# Edits to an antibody Fv against the POU-specific domain of HNF1α

The target was the atypical POU-specific domain of human hepatocyte nuclear factor 1-alpha (HNF1α), a DNA-binding transcription factor. The site lay across several of its helices and the loops between them.

Target sequence: KELENLSPEEAAHQKAVVETLLQEDPWRVAKMVKSYLQQHNIPQREVVDTTGLNQSHLSQHLNKGTPMKTQKRAALYTWYVRKQREVAQQFTHAGQ

The binder was an antibody Fv, made of the variable domains of a heavy chain (HC) and a light chain (LC).

Starting design: VH: EVTLKESGPALVKPTQTLTLTCTFSGFSLSSDRTEDGWIRQPPGKALEWLANIFWEDHKDYNPSLKNRLTISKDTSKNQVVLTMTNMDPVDTATYYCAREDWDYTYVWGQGTMVTVSS VL: DIQMTQSPSSLSASVGDRVTITCLASEDVLNELAWYQQKPGKAPKLLIYAQGKLKSGVPSRFSGSGSGTDYTLTISSLQPEDFATYYCQQDVQDFTTFGGGTKVEIK

Modelled complex:
Amino acid sequence: KELENLSPEEAAHQKAVVETLLQEDPWRVAKMVKSYLQQHNIPQREVVDTTGLNQSHLSQHLNKGTPMKTQKRAALYTWYVRKQREVAQQFTHAGQ
Amino acid sequence: EVTLKESGPALVKPTQTLTLTCTFSGFSLSSDRTEDGWIRQPPGKALEWLANIFWEDHKDYNPSLKNRLTISKDTSKNQVVLTMTNMDPVDTATYYCAREDWDYTYVWGQGTMVTVSS
Amino acid sequence: DIQMTQSPSSLSASVGDRVTITCLASEDVLNELAWYQQKPGKAPKLLIYAQGKLKSGVPSRFSGSGSGTDYTLTISSLQPEDFATYYCQQDVQDFTTFGGGTKVEIK
Repeated sequence: KELENLSPEEAAHQKAVVETLLQEDPWRVAKMVKSYLQQHNIPQREVVDTTGLNQSHLSQHLNKGTPMKTQKRAALYTWYVRKQREVAQQFTHAGQ
Repeated sequence: EVTLKESGPALVKPTQTLTLTCTFSGFSLSSDRTEDGWIRQPPGKALEWLANIFWEDHKDYNPSLKNRLTISKDTSKNQVVLTMTNMDPVDTATYYCAREDWDYTYVWGQGTMVTVSS
Repeated sequence: DIQMTQSPSSLSASVGDRVTITCLASEDVLNELAWYQQKPGKAPKLLIYAQGKLKSGVPSRFSGSGSGTDYTLTISSLQPEDFATYYCQQDVQDFTTFGGGTKVEIK
């Protein structure tokens, strides 16, 4: 459901990136997340199941940029940052 | 099953600081994704949301009261704490803690009545 | 900020009546709307969340409907235990707001 334990350095990095995203225009970030889901063929249901966000609200936020509460956006952005790290680690080179 | 219980003083003098504690049972703050908050209700009046705290320590406050409120959690004691400064008789109300769960369950404590008077 | 206007503020009805309570939001709340029942001296109790989903254990005579800015709580056949004050709540913005409440009195 979530990474079990990030190192203190990894946790601090994740928090810093999420805080940066929260300072940005929510609609710009919504478009970034939507593009990422499309690029990696990730269904919105995976996001819903991981974050607990309302499916209708998530869909409207991502497609129309409708307002989403800061704590709900934080959950979405946390999922996004963790998923990006997970995918990046899958494509690190030989020696894995 | 999750239960919540508010504790704190029943009587506070004007200008004093109110500290309220919400204690959780049947659940651990350190292991679950939760949103916990405080709502108050003056006698005979509507519910008023005060503050909320997220599992990642993200906090939101009612803008009209933001300068007077601090919310925090103490995972070792399984508690969420609200501090409200400069209390006034208009702040007399029943104070509730409440929880939003991953299944959209809203769980409320029983409430604690706080009277602000000289 | 999203303002929630609840109507009527009070009503009287007989057992068996169909009761309708309206909640109007100043902005689209995207089905992030809940309904609560509160009896005197007790904490509010969640009835309906996400606009129309019934909380476990809530009688089927309660239903929620609406979309966008207009939402409705309906009690299809009022029972004596339904005497209470009902509140709507939006939870789509950074801070939540409640409607002013509707007091339902049994004739």

Binder residues are marked HC or LC, and unmarked residues belong to the target. Numbering runs sequentially along each chain and follows no antibody scheme. All structures and changes in binding were computed, not measured. In each trial, a script applied one or more edits to the best design so far.

## The loops of the binding surface

Trial 1 combined HC R33Y with LC D91W/V92Y/D94K, adding aromatic side chains and removing two acids from LC CDR3. The starting design had no reliable placement on the target, so no contacts could be assigned to the old residues. The variant was predicted to bind just as poorly. Its placement was also uncertain, and the edits were dropped.

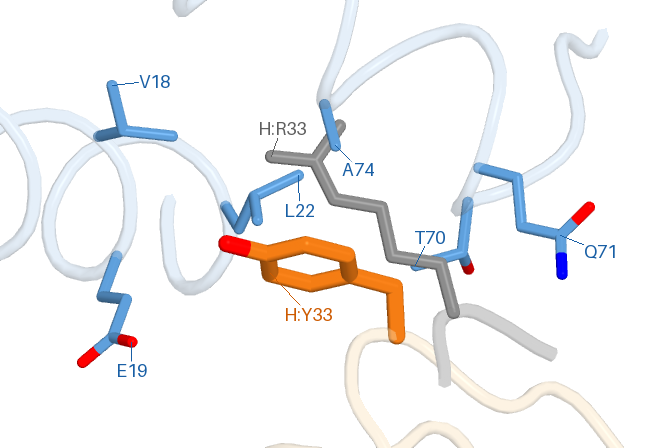
HC R33Y near target V18, E19, L22, T70, Q71 and A74, with the old binder laid onto the new pose, the old side chain in gray, the new one in orange and target residues in blue. Only one of the repeated predictions is pictured each time, with dashes for its possible hydrogen bonds; the text goes by what most predictions agree on, which may be fewer bonds.

Trial 2 made LC Q93Y/D94R, replacing an amide and an acid in CDR3 with an aromatic ring and a positive charge. The modelled interaction stayed equally poor. No dependable pose emerged, and the starting design was kept.

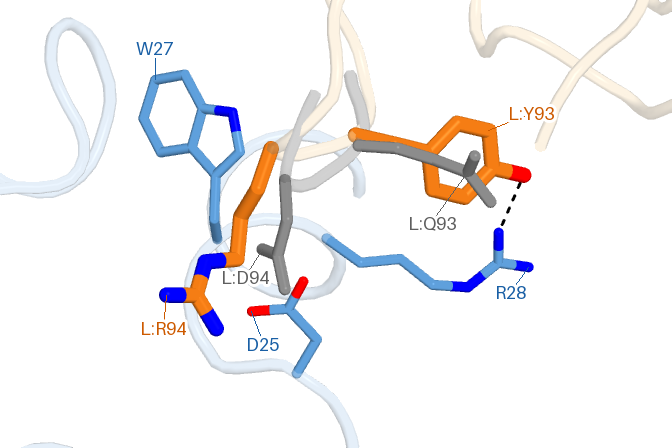
LC Q93Y/D94R with target D25, W27 and R28, the old binder superimposed on the new pose.

In trial 3, HC Y104G removed a ring from CDR3 and gave its backbone more freedom. This design was expected to be neither a stronger nor a weaker binder, and it too lacked a settled position on the target.

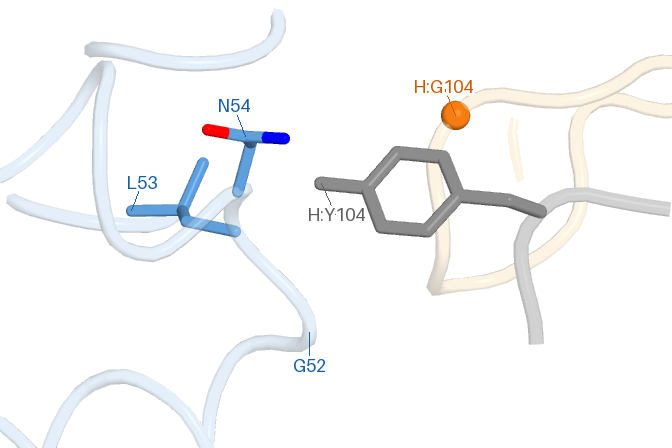
HC Y104G with target G52, L53 and N54.

Trial 4 paired HC N52L/W102L with LC Q93Y/D94W, putting leucines in the heavy-chain loops and aromatics in LC CDR3. Predicted binding remained as poor as at the start. With no trustworthy pose, little could be learned about the individual edits.

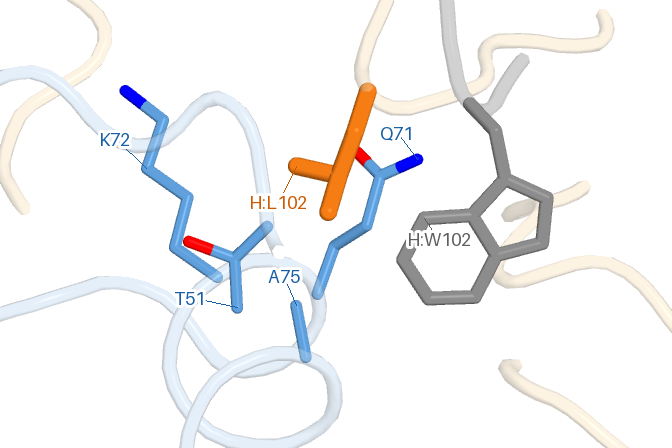
HC W102L with target T51, Q71, K72 and A75, the old binder superimposed on the new pose.

Trial 5 lengthened a side chain in each CDR2, with HC N52Q and LC A50L. The modelled interaction got no stronger, the placement stayed unresolved, and neither edit was kept.

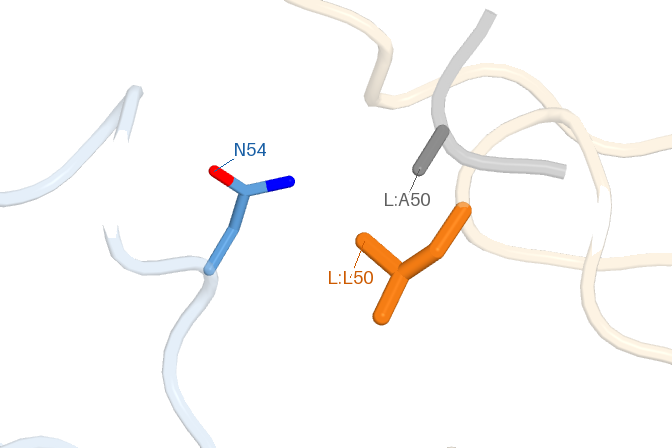
LC A50L with target N54.

Trial 6 edited each CDR3 of the starting design, with HC Y104D and LC V92L. The result was expected to be a stronger binder and became the best design so far. The Fv now had a defined pose, in which LC L92 rested against H57 and formed a main-chain hydrogen bond with the backbone of K69. HC D104 made no consistent contact. Leucine's extra reach may have helped seat the loop, and an added acid may have suited a site bearing K69 and K72, but the two edits were not tested separately.

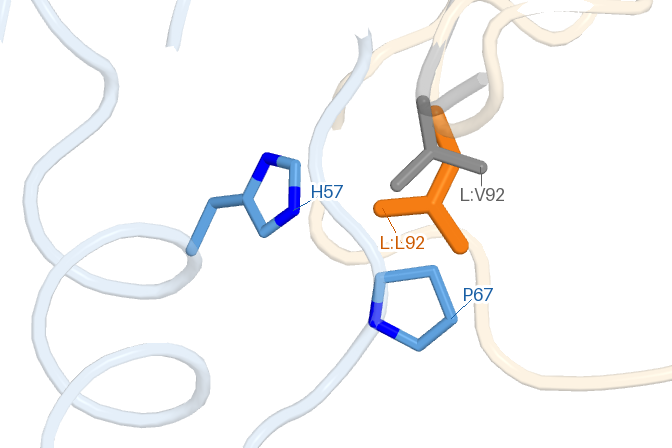
LC V92L with target H57 and P67.

## LC CDR1 and HC CDR3

Trial 7 made the single edit LC L30A. The leucine had lain against H57, Q60 and T66, while its backbone hydrogen-bonded to N54. The modelled interaction got much stronger, and the edit was carried forward. Alanine kept the N54 bond and the H57 contact but no longer reached Q60 or T66. Across the interface, HC H58 gained a hydrogen bond to E19, and HC D57 replaced HC E56 as the acid unfavorably close to E19. The leucine may have crowded this edge, so that trimming it let the Fv settle differently, although the contacts did not fully explain so large a gain.

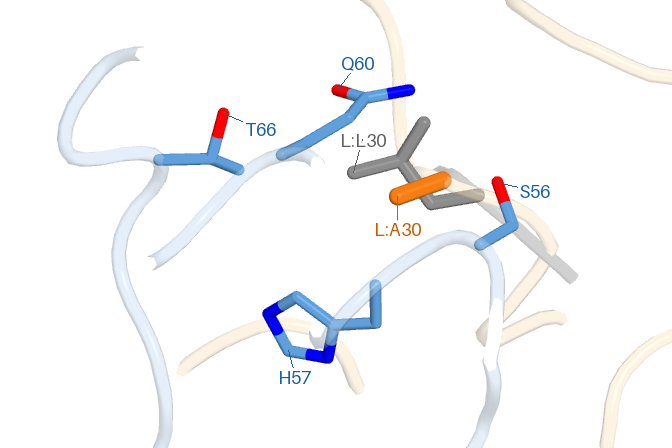
LC L30A with target S56, H57, Q60 and T66.

In trial 8, HC W102V shrank a tryptophan that had touched L53, K72 and A75. This variant was expected to be a weaker binder and was set aside. Valine met Q71 and A75 but missed L53 and K72. Elsewhere, the salt bridge from HC E35 to K69 and the contacts of HC H58 with E19 disappeared, and HC R33 approached the similarly charged R82. In this background, the short side chain probably covered the patch less well and let the pose shift.

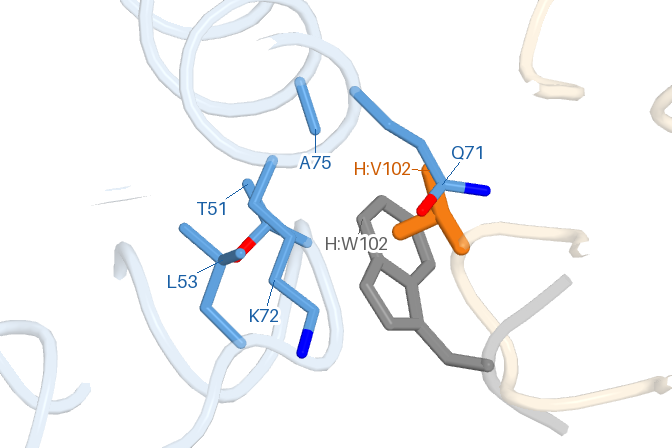
HC W102V with target T51, L53, Q71, K72 and A75.

Trial 9 tested LC E32L. The glutamate had contacted N54 and H57, with a hydrogen bond to H57 and a salt bridge to K72. The modelled interaction got far weaker, and the edit was rejected. The Fv could no longer be placed with confidence. Leucine's side chain can form neither polar bond, which suggested that the carboxylate had helped anchor the light chain.

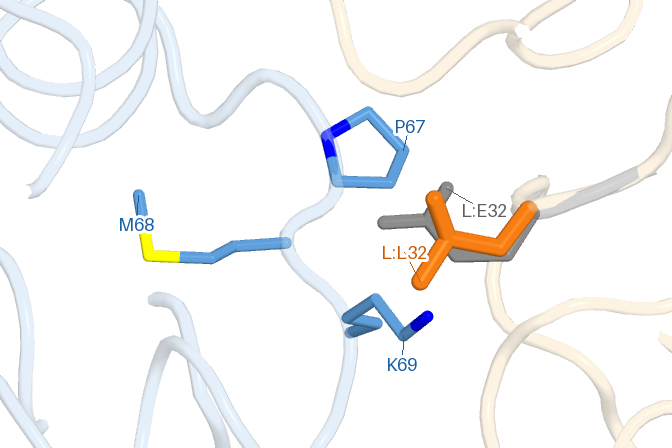
LC E32L with target P67, M68 and K69, the old binder superimposed on the new pose.

Trial 10, HC W102I, returned to the tryptophan lying against L53, K72 and A75. Predicted binding was about unchanged, so the tryptophan stayed. Isoleucine touched G52, L53, Q71 and K72. Salt bridges appeared from HC D32 to K15 and from HC R33 to E2, while LC A30 lost its backbone bond to N54. An aromatic ring thus seemed unnecessary here, and isoleucine may have fared better than valine because it still reached L53.

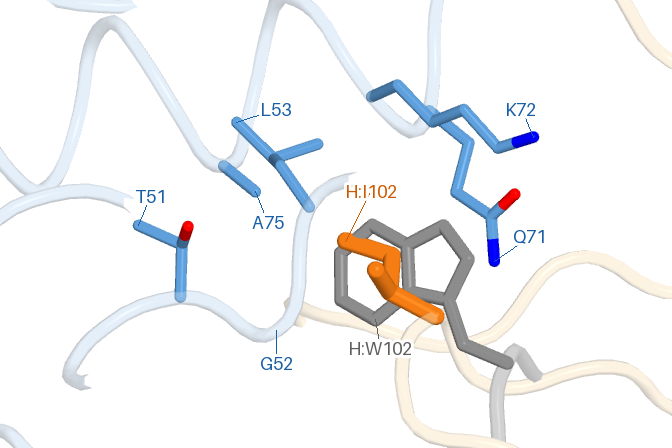
HC W102I with target T51, G52, L53, Q71, K72 and A75.

## The two CDR1 loops

Trial 11 combined HC D32E with LC N31D. HC D32 had only grazed K15, whereas LC N31 had sat against S56 and bonded to N54 through its backbone. The modelled interaction stayed about as strong, and the edits were not kept. The longer HC E32 made fuller contact with K15, and LC D31 reproduced the asparagine's contacts. New salt bridges from HC R33 to E2 and from HC E56 to K15 may have offset the loss of the one from HC E35 to K69.

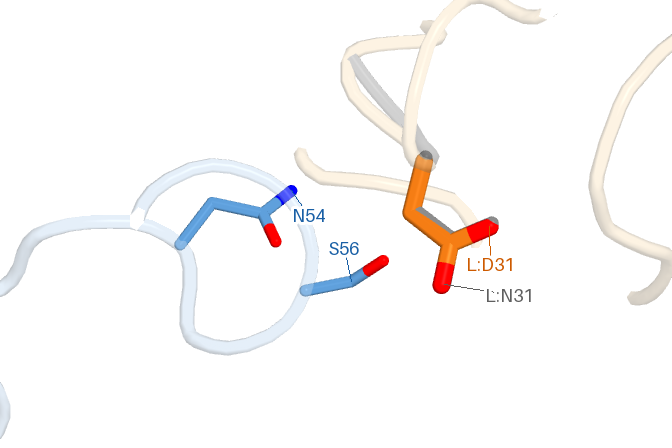
LC N31D with target N54 and S56.

Trial 12 removed two charges with HC R33G/E35L. The arginine's backbone had hydrogen-bonded to Q71, and the glutamate had touched Q71 while pairing with K69. The design was expected to be a weaker binder and was discarded. HC G33 had no lasting contact, and HC L35 still touched Q71 but could not pair with K69. Either the lost salt bridge or a loop loosened by glycine could have been responsible.

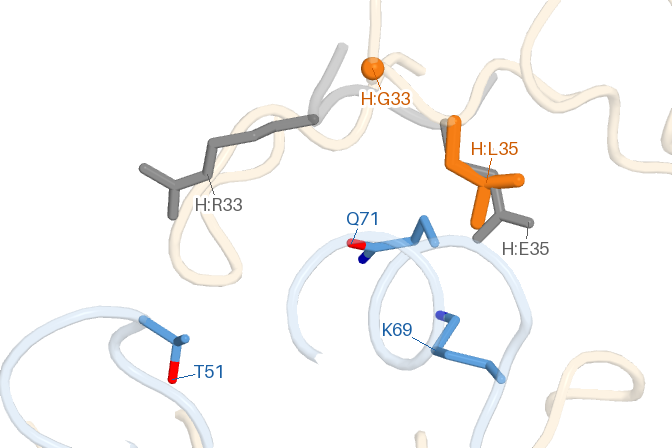
HC R33G/E35L with target T51, K69 and Q71.

## HC CDR2 and the other loops

In trial 13, HC W55Y replaced a tryptophan that had spread across K15, V18, E19, L22 and A74. The modelled interaction hardly changed, and the best design so far stood. Tyrosine retained only the K15 contact, while HC W102 gained a hydrogen bond to the Q71 backbone and LC E32 replaced it against K72. These adjustments may have compensated, or the tryptophan's broad footprint may have contributed less than its size implied.

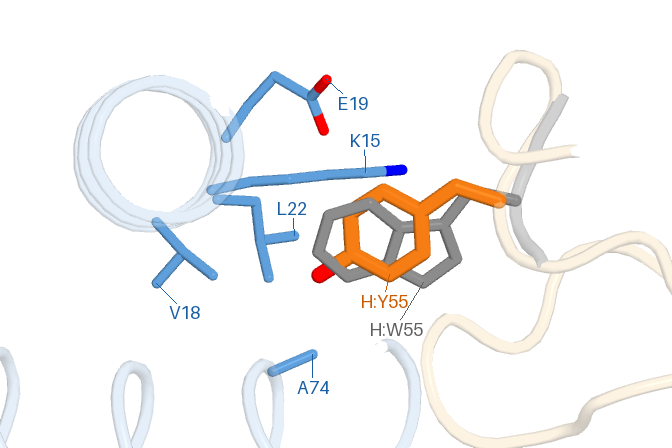
HC W55Y with target K15, V18, E19, L22 and A74.

Trial 14 joined HC E56I/D60A/W102V to LC Q93I. HC E56 had made no persistent contact, HC D60 had brushed T70, and LC Q93 had lightly touched P67 and K69. HC W102 had still lain against L53, K72 and A75. The variant was expected to be a slightly stronger binder, and all four edits were carried forward.

HC V102 touched Q71 and A75 and, unlike in trial 8, also L53. HC I56 and HC A60 had no stable contacts, LC I93 remained marginal, and HC H58 lost its contacts with E19 and L22. Because valine alone had weakened predicted binding, the accompanying edits presumably made up for it. Removing acids from the loop facing E19 may have eased repulsion, but no single edit could be credited.

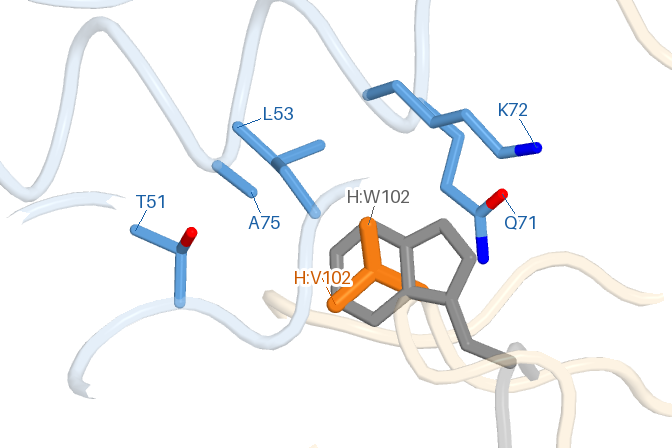
HC W102V with target T51, L53, Q71, K72 and A75.

Trial 15 combined HC W55S/D101L/V102Y with LC A30L. HC W55 had covered K15, V18 and A74, and HC D101 had skimmed Q71. HC V102 had contacted L53, Q71 and A75, and LC A30 had rested on H57. The modelled interaction got much weaker, and the edits were dropped.

HC S55 no longer held the target, HC L101 only skimmed Q71, and HC Y102 made glancing contact with T51 and Q71. The salt bridge from HC E35 to K69 was also lost. LC L30 regained the contacts it had made before trial 7, consistent with leucine being unfavorable there despite touching more of the target. Reduced heavy-chain packing probably added to the cost, although the contributions could not be separated.

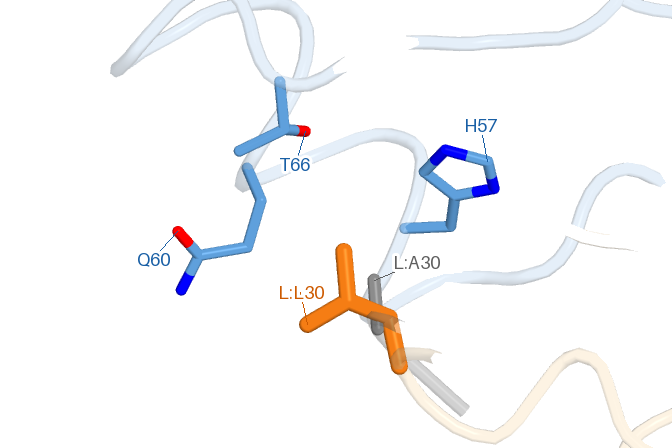
LC A30L with target H57, Q60 and T66.

## The interface as a whole

The best design overall came from trial 14 and carried HC E56I/D60A/W102V/Y104D and LC L30A/V92L/Q93I. It had a confidently predicted interface and was expected to be a far stronger binder than the starting design.

Final design: VH: EVTLKESGPALVKPTQTLTLTCTFSGFSLSSDRTEDGWIRQPPGKALEWLANIFWIDHKAYNPSLKNRLTISKDTSKNQVVLTMTNMDPVDTATYYCAREDVDDTYVWGQGTMVTVSS VL: DIQMTQSPSSLSASVGDRVTITCLASEDVANELAWYQQKPGKAPKLLIYAQGKLKSGVPSRFSGSGSGTDYTLTISSLQPEDFATYYCQQDLIDFTTFGGGTKVEIK

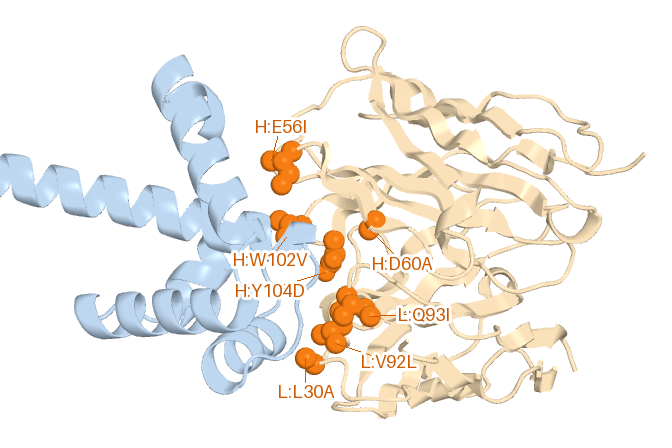
The whole final complex, with the target in pale blue, the binder in pale orange and side chains that differ from the start as orange spheres.

The predictions favored a binder that surrounded K69 and K72 with acidic side chains. In the final model, HC E35 and HC E100 paired with K69, LC E32 and now HC D104 paired with K72, and LC D91 bridged to both. Only LC E32 was isolated by a single edit, and it had the clearest support. Hydrogen bonds surrounded this center, from HC H58 and LC D94 to T70, from HC R33 to T51 and Q71, and from the LC N31 backbone to N54.

For packing, the predictions favored a small residue at LC 30 and accommodated leucine at LC 92, both against H57. HC 102 suited a hydrophobic side chain that reached L53, whether tryptophan, isoleucine or, alongside other edits, valine. HC F54 lay against T70 and Q71, and either tryptophan or tyrosine served at HC 55 beside K15. The changes to avoid, by these predictions, were leucine at LC 30, a hydrophobic replacement for LC E32, valine at HC 102 on its own, and the joint removal of HC R33 and HC E35.